Fitting a nanobody to a helix-turn-helix protein

A tyrosine sits in a loop just ahead of a helix bearing several glutamates and a histidine. This patch belongs to our target, a helix-turn-helix domain-containing protein from Burkholderiales, and the binder is a nanobody of 113 residues. Every structure and binding outcome here comes from computation, not experiment.

Target sequence: MFDYLSCSTTRSRIVTKEQIINMKIGKVIARKRKIAGYTQEEVAEHLGIGSEAYSRIERGLISPGILKLYELADLFKCGVESFLIEGSRRSSDQAEYISQMIAKNSVVDRQLIIALVEKLSRHLLRKGSKAQKETDDSFMV

Starting nanobody: EVQLVESGGGVVQPGGSLRLSCVASRITDDTNVRAWYRQTPGNQRDWLATIYSTGRADYADSVKGRFTVSRDNAKNTVYLQMNSLRPEDTALYYCRDQRTGYWGQGTLVTVSS

Predicted structure:
């Protein structure tokens, strides 16, 4: 009789760090493409690659490479770093993303946003239980 | 190997119009994206417009509203309609195939009174 750990653990449950990163980046690329109003075909043509190869980038099946990220940033009129930070679970990247979002708000609106974030964070921490807290590093992929 | 030939350049007065053509040969024309650039002596080539196989067009701010890019797939030709021309539009105009990165030889546009 096999237990689940001996039968399945090494093959079916391990997703590589590369796969996780590619999926996160691919999702951000897809969102920015839709916001910019391009079809996948148009972006593939811009990059000089096949439509299926581009689709694999958005699905996280292959890495786009650093040069293609810069080309996408130019096409979508965004910072290249946004592809790395907007899907990240790292708290520093999440803070940077929030900073970029609110930079466009007035000072008064930014102050309101900060006040709401503070109240919500305090509420969730108090409610959030005595359960073991995983570190940001253990989730950062 | 793609070959691109630009034509339609010439001398025109300010406020005038010209239509440039870029004829492509030796291409697979299913997925080709074409772009127009221009260059003055001593400067790098400036992007002006791109037309995608879907018919979508993107323009540089400096020419938006004055220039229109279009394509005729039956003739493997991309056009640049230039209206309201200004002296600063004087340049050598190039067509580029985005898939291969190859350039044509250029066609000269001169805008002067």
């Amino acid at each position: 009789m096999f237990d689940y750990l001996s039968c399945s653990t090494t093959r079916s449950r391990i997703v590589t760090k590369e796969q996780i990163i590619n999926m996160k980046i691919g999702k951000v690329i897809a969102r920015k493409r839709k916001i910019a109003g391009y079809t996948q075909e148009e972006v593939a043509e811009h990059l000089g690659i096949g439509s299926e190869a581009y689709s694999r980038i958005e699905r996280g099946l292959i890495s786009p490479g650093i040069l293609k990220l810069y080309e996408l940033a130019d096409l979508f009129k965004c910072g290249v770093e946004s592809f790395l930070i907007e899907g990240s679970r790292r708290s520093s990247d999440q803070a940077e993303y929030i900073s970029q979002m609110i930079a466009k708000n007035s000072v008064v609106d930014r102050q309101l946003i900060i006040a709401l974030v503070e109240k919500l964070s305090r509420h969730l921490l108090r409610k959030g239980s005595k359960a073991q807290k995983e570190t940001d590093d253990s989730f950062m992929v | 190997e793609v070959q691109l030939v630009e034509s339609g350049g010439g001398v025109v007065q300010p406020g005038g119009s010209l239509r440039l053509s870029c004829v492509a040969s030796r291409i697979t024309d299913d997925t080709n994206v074409r772009a127009w650039y221009r260059q003055t002596p001593g400067n790098q080539r400036d992007w002006l417009a791109t037309i995608y196989s879907t018919g979508r067009a993107d323009y540089a701010d400096s020419v938006k509203g004055r220039f229109t890019v279009s394509r005729d797939n039956a003739k493997n030709t991309v056009y640049l309609q230039m209206n309201s021309l200004r002296p600063e539009d004087t340049a050598l105009y190039y067509c580029r195939d985005q898939r291969t990165g190859y350039w044509g030889q250029g066609t000269l546009v001169t805008v002067s009174s």

Numbering is sequential along each chain, rather than following an antibody scheme. At the start, the nanobody's CDR2 loop makes most of the contacts, reaching the target's tyrosine, Tyr38, and the helical Glu42, Glu45 and His46. Each variant is built on, and compared with, the best design so far: the working design. Mutations are always in the nanobody.

We begin in CDR2 with Arg56→Gly + Asp58→Asn. Arg56 hydrogen-bonds to the backbone of target Gly37 and lies against Tyr38 and Glu42, while Asp58 hydrogen-bonds to Tyr38. Does this pair sacrifice predicted binding strength?

Result: Yes, a great deal, and the starting design stays. The variant has no reliable modelled placement. Glycine cannot replace arginine's reach or charge, a plausible cause, though the two mutations cannot be separated.

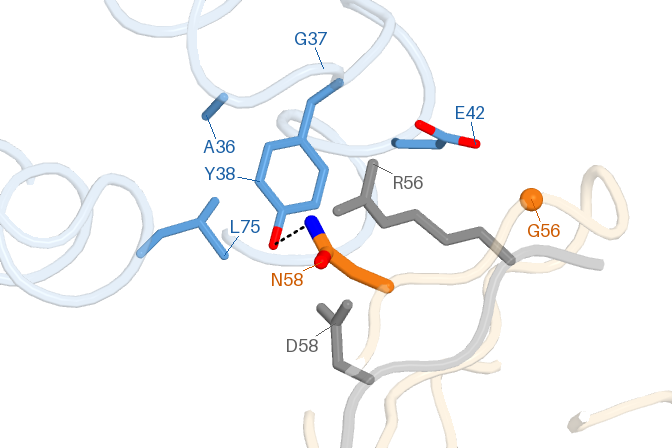
Arg56→Gly + Asp58→Asn near target Gly37, Tyr38 and Glu42, with old side chains gray, new ones orange and target residues blue. Only one of the repeated predictions is pictured each time, with dashes for its possible hydrogen bonds; some don't hold up in repeat predictions, and the text doesn't count them.

In CDR1, Asn32 has no lasting contact and Val33 rests against target Glu45. Is Asn32→Arg + Val33→Ala affinity-enhancing, affinity-reducing or affinity-neutral?

Result: Affinity-enhancing, by prediction, so this becomes the working design. Ala33 keeps the Glu45 contact and Arg32 just grazes that residue. A positive charge may suit this acidic helix, or the smaller alanine may fit more easily.

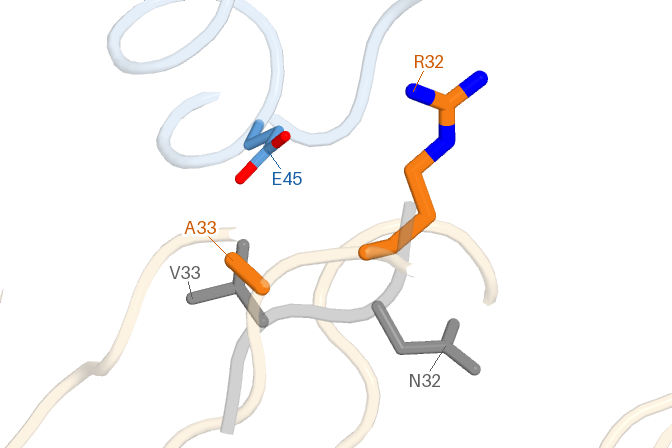
Asn32→Arg + Val33→Ala beside target Glu45.

In CDR2, Tyr52 presses against target Tyr38, Glu42 and His46 and hydrogen-bonds to the histidine; Tyr59 has no stable contact. Does Tyr52→Phe + Tyr59→Asp weaken or strengthen modelled binding?

Result: It strengthens predicted binding, and both mutations are kept. Phe52 holds on to Tyr38 and Glu42, and Asp59 forms a backbone hydrogen bond with target Lys77. His46 now hydrogen-bonds to the nanobody's Thr50, while framework Trp47 settles against His46 and Asp74. The nanobody's Ser53 loses its bond to Glu41, and Thr54 lets go of Glu42. Removing the hydroxyl may free His46 for new partners, but neither mutation is tested alone.

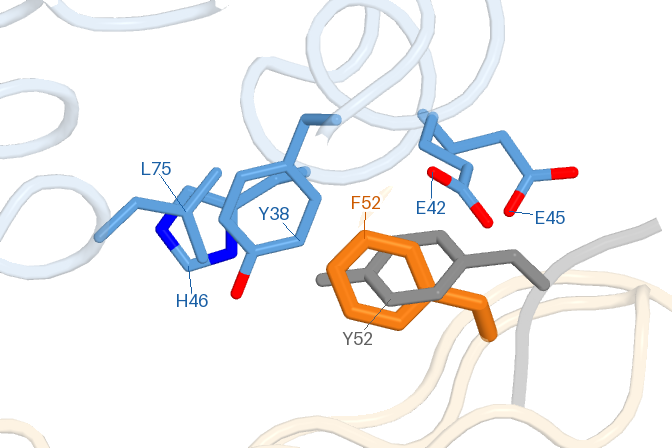
Tyr52→Phe among target Tyr38, Glu42 and His46.

Arg99, in CDR3, only brushes target Gly48. Which way, if any, does Arg99→Ser move predicted binding?

Result: There is no real change, and the working design stands. Serine brushes Gly48 too, suggesting that arginine's length and charge contribute little here.

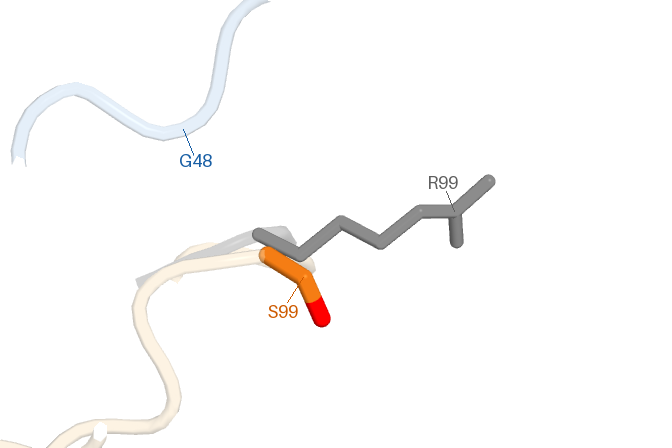
Arg99→Ser near target Gly48.

Asp58 in CDR2 now lies against target Tyr38, hydrogen-bonds to it and forms a salt bridge with Lys77. Does Asp58→Arg sacrifice computed binding strength?

Result: Yes, heavily, and the variant is dropped. Arg58 retains only the packing on Tyr38. The nanobody's Asp61 picks up a salt bridge to Lys77, but its Arg96 loses one to Glu71. A long, positive side chain probably sits badly beside the target's lysine.

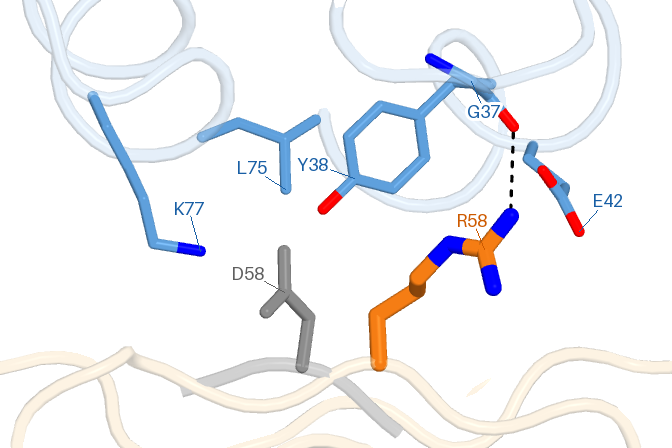
Asp58→Arg near target Tyr38, Leu75 and Lys77.

Thr50 in CDR2 hydrogen-bonds to target His46, while Arg99 skims Gly48. Does Thr50→Phe + Arg99→Lys enhance affinity, reduce it or leave it alone?

Result: Predicted affinity is greatly reduced, so neither mutation is kept. Phe50 leans on His46 without a hydrogen bond, and Lys99 lies against Gly48. The nanobody's Trp47 loses His46 and Asp74, and its Asp58 no longer packs against Tyr38. The bulky ring may crowd its neighbours, though this pair alone cannot establish that.

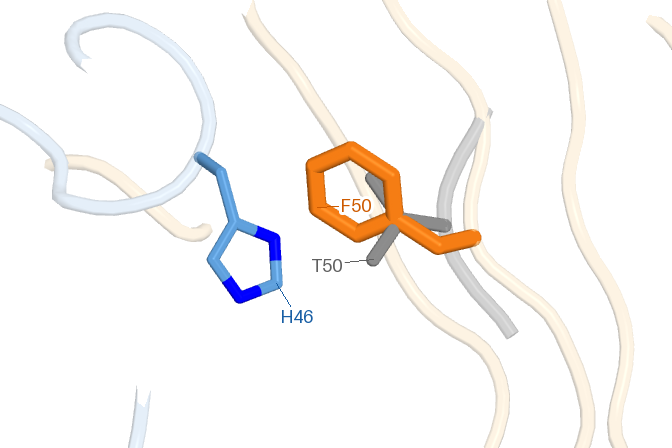
Thr50→Phe next to target His46.

Arg56 bonds to the target's Gly37 backbone, lies along Tyr38 and now forms a salt bridge with Glu42; Arg99 still skims Gly48. Does Arg56→Tyr + Arg99→Leu weaken or strengthen predicted binding?

Result: It weakens it sharply, leaving no trustworthy modelled arrangement, and we keep the working design. Tyrosine cannot form the salt bridge. Since position 99 tolerates serine, losing Arg56 is the likelier cause, although leucine is not tested separately.

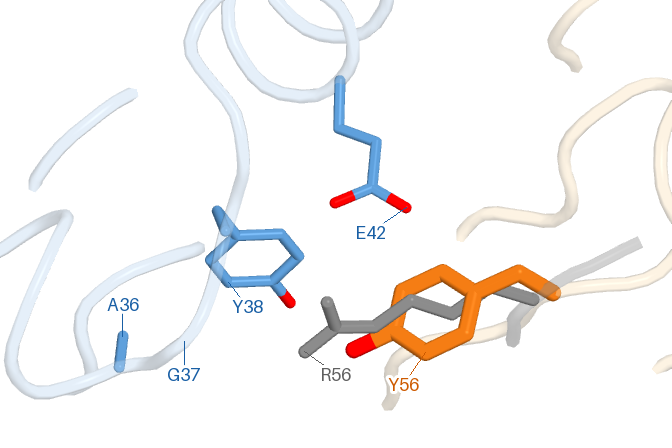
Arg56→Tyr near target Gly37, Tyr38 and Glu42, with the variant overlaid on the earlier design's pose.

Phe52 in CDR2 nestles against target Tyr38 and Glu42. In which direction, if any, does Phe52→His shift computed binding?

Result: Steeply downward, so phenylalanine stays. The nanobody docks differently, with His52 touching target Thr39 and Glu42 and hydrogen-bonding to the latter. It no longer meets Tyr38. The smaller, more polar ring seems a poor substitute for the six-membered ring of phenylalanine or tyrosine.

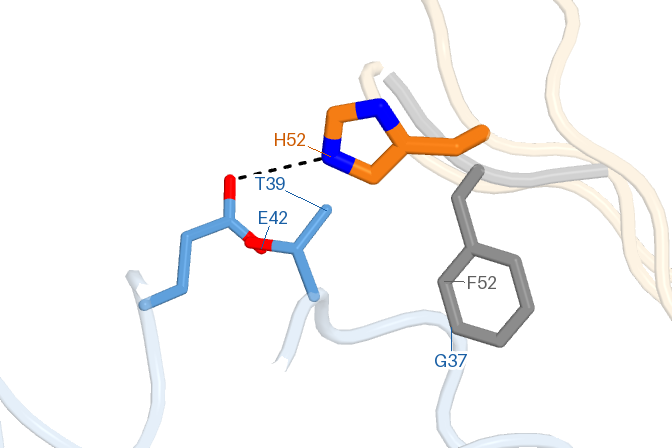
Phe52→His near target Thr39 and Glu42, with the old binder overlaid on the new pose.

Back in CDR3, Arg99 has its glancing contact with target Gly48. Does Arg99→Gly sacrifice predicted strength?

Result: No, it is roughly preserved, and the working design is unchanged. Gly99 makes no consistent contact, which suggests that the interface does not need a side chain here.

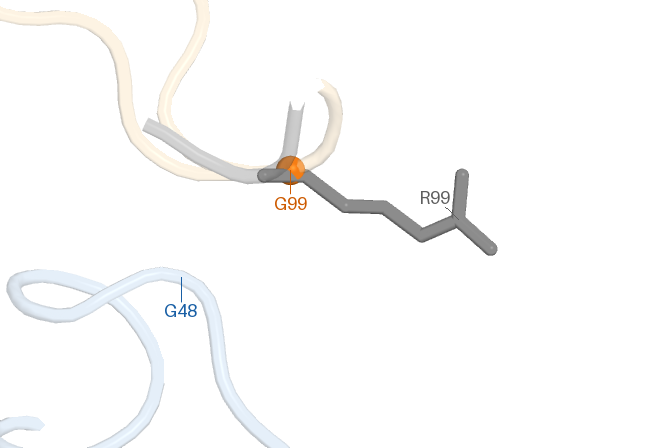
Arg99→Gly near target Gly48.

Next door, Gln98 hydrogen-bonds to the backbone of target His46. Is Gln98→Glu affinity-enhancing, affinity-reducing or affinity-neutral?

Result: Strongly affinity-reducing in the prediction, with no dependable placement, so Gln98 stays. Glutamate has nearly the same shape but lacks the amide that can donate a hydrogen bond to a backbone carbonyl. Its negative charge may also be unwelcome near target Glu45.

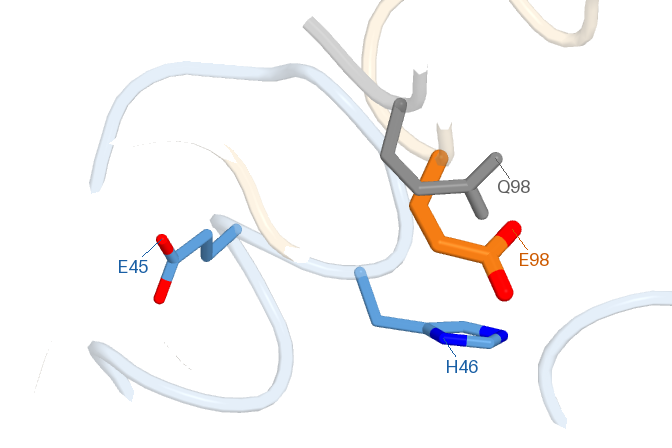
Gln98→Glu beside target Glu45 and His46.

Asp58 still has its packing and hydrogen bond with target Tyr38 and its salt bridge with Lys77. Does Asp58→Ala weaken or strengthen modelled binding?

Result: It strengthens predicted binding and joins the working design. Ala58 keeps the Tyr38 packing, while the nanobody's Asp59 and Asp61 both gain salt bridges to Lys77. A small, neutral residue apparently lets the lysine pair with these two aspartates, without the bulk and repulsion that arginine would bring.

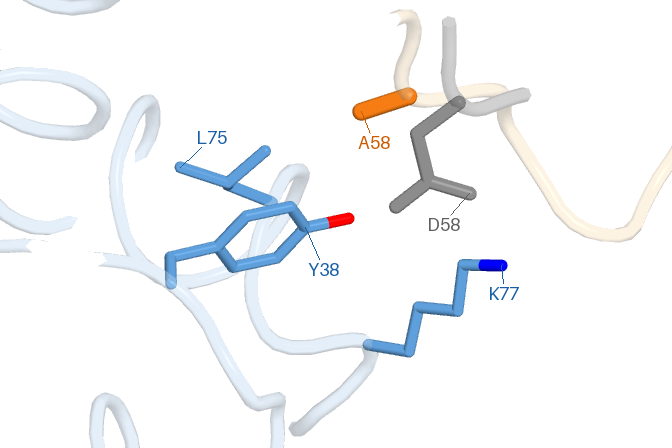
Asp58→Ala near target Tyr38, Leu75 and Lys77.

Asp30 in CDR1 has no persistent contact, and Arg99 remains at the edge of target Gly48. Which way, if any, does Asp30→Ser + Arg99→Lys move predicted binding?

Result: It stays about level, and the pair is not adopted. Ser30 finds no regular partner and Lys99 only grazes Gly48, so both positions look peripheral. This also points to Phe50 as the likelier problem in the earlier Lys99 variant.

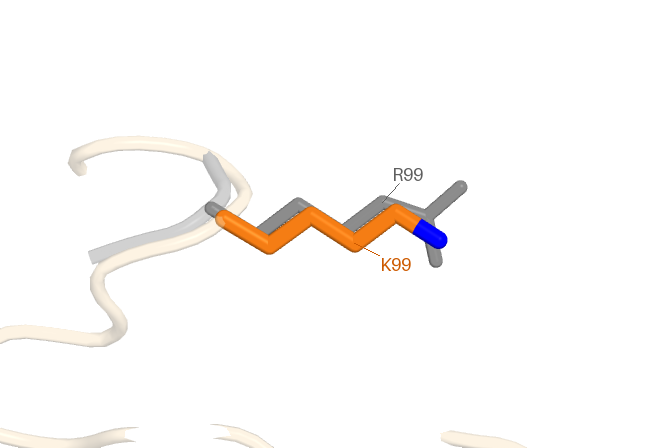
Arg99→Lys, with no target residue close enough to draw.

Within CDR2, Thr50 hydrogen-bonds to target His46 and Phe52 rests on Tyr38 and Glu42. Does Thr50→Leu + Phe52→Arg sacrifice computed strength?

Result: Yes, severely; no convincing complex emerges and the variant is set aside. A hydrogen-bonding hydroxyl and an aromatic ring disappear together, and either loss could be responsible.

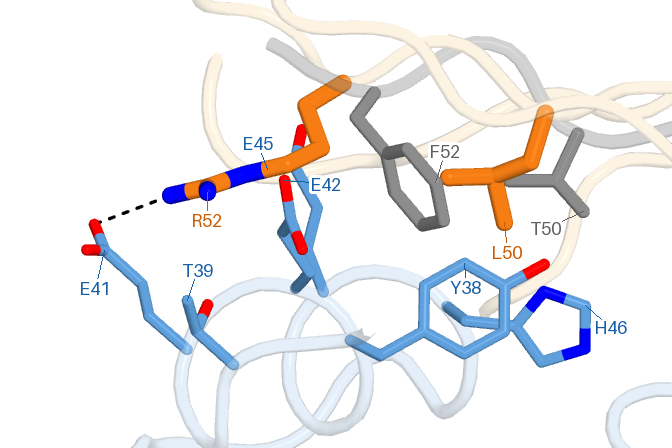
Thr50→Leu + Phe52→Arg facing target Tyr38, Glu42, Glu45 and His46.

Near Thr50 and its bond to target His46, Ser53 in CDR2 hydrogen-bonds to Glu45 through both backbone and side chain. Is Thr50→Leu + Ser53→Gly affinity-enhancing, affinity-reducing or affinity-neutral?

Result: Affinity-reducing as modelled, though less drastically than the previous pair, and the working design holds. Leu50 hardly reaches His46, and Gly53 keeps only the backbone bond. The nanobody's Phe52 gains contact with Glu45, which apparently does not offset losing two side-chain hydrogen bonds.

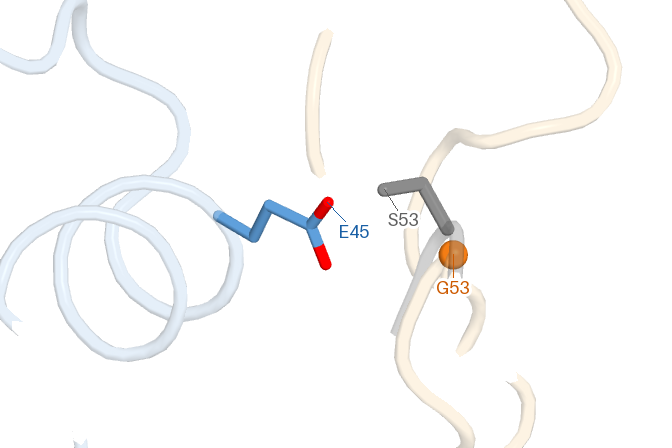
Ser53→Gly beside target Glu45.

Ala58 in CDR2 sits against target Tyr38, and Asp59 holds Lys77 through a backbone hydrogen bond and a salt bridge. Does Ala58→Asn + Asp59→Glu weaken or strengthen predicted binding?

Result: It weakens it greatly, and both mutations are discarded. Asn58 keeps the packing and adds hydrogen bonds to Tyr38, Lys77 and the Leu75 backbone, while Glu59 keeps the backbone bond but lacks the salt bridge. Asparagine may compete for the lysine, or glutamate may be too long to meet it well. Either way, extra hydrogen bonds do not guarantee a better prediction.

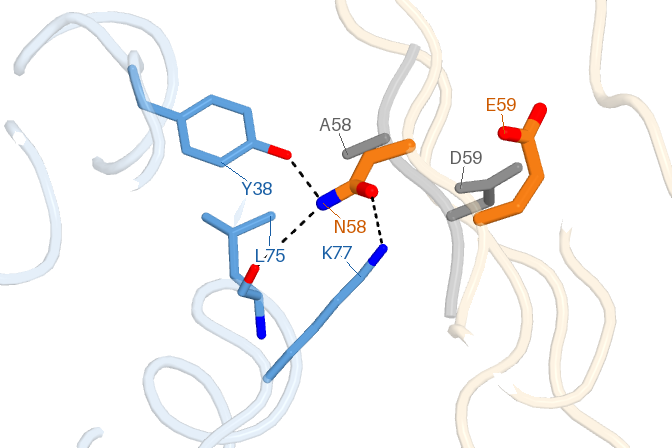
Ala58→Asn + Asp59→Glu near target Tyr38, Leu75 and Lys77.

The best design overall carries Asn32→Arg + Val33→Ala + Tyr52→Phe + Asp58→Ala + Tyr59→Asp. It is predicted to bind far better than the start, with a confidently modelled interface.

Final nanobody: EVQLVESGGGVVQPGGSLRLSCVASRITDDTRARAWYRQTPGNQRDWLATIFSTGRAADADSVKGRFTVSRDNAKNTVYLQMNSLRPEDTALYYCRDQRTGYWGQGTLVTVSS

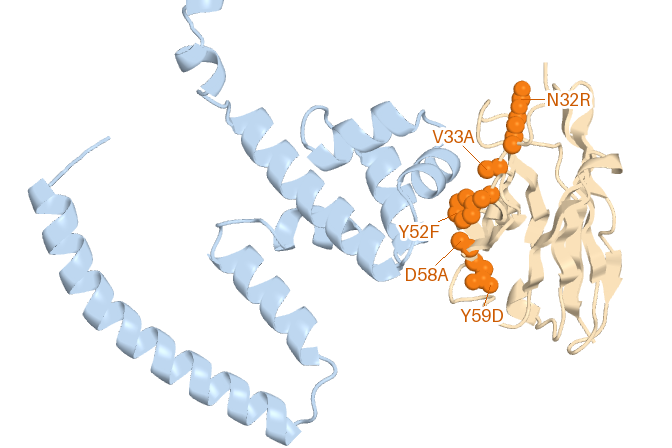
The whole final complex, with the target pale blue, the nanobody pale orange and side chains that differ from the start as orange spheres.

So what does this target want? Around its Tyr38, the predictions favor a nanobody with phenylalanine at 52, a small neutral residue at 58, and arginine at 56 to reach Gly37 and Glu42. Along the helix they favor hydrogen-bonding side chains: Thr50 for His46, Ser53 for Glu45 and Gln98 for the His46 backbone. The support for Thr50, Ser53 and Arg56 comes only from paired mutations, as does that for Arg32 and Ala33 beside Glu45.

The target's Lys77 is best served in these models by aspartates at nanobody positions 59 and 61. The nanobody's Trp47, against His46, Asp74 and Leu75, and its Arg96, paired with Glu71, complete the interface, though neither is mutated here. Position 99, and probably 30, has room for variation. The predictions argue against histidine at 52, arginine at 58 and glutamate at 98, and, less directly, against bulky hydrophobic residues at 50 or giving up Arg56.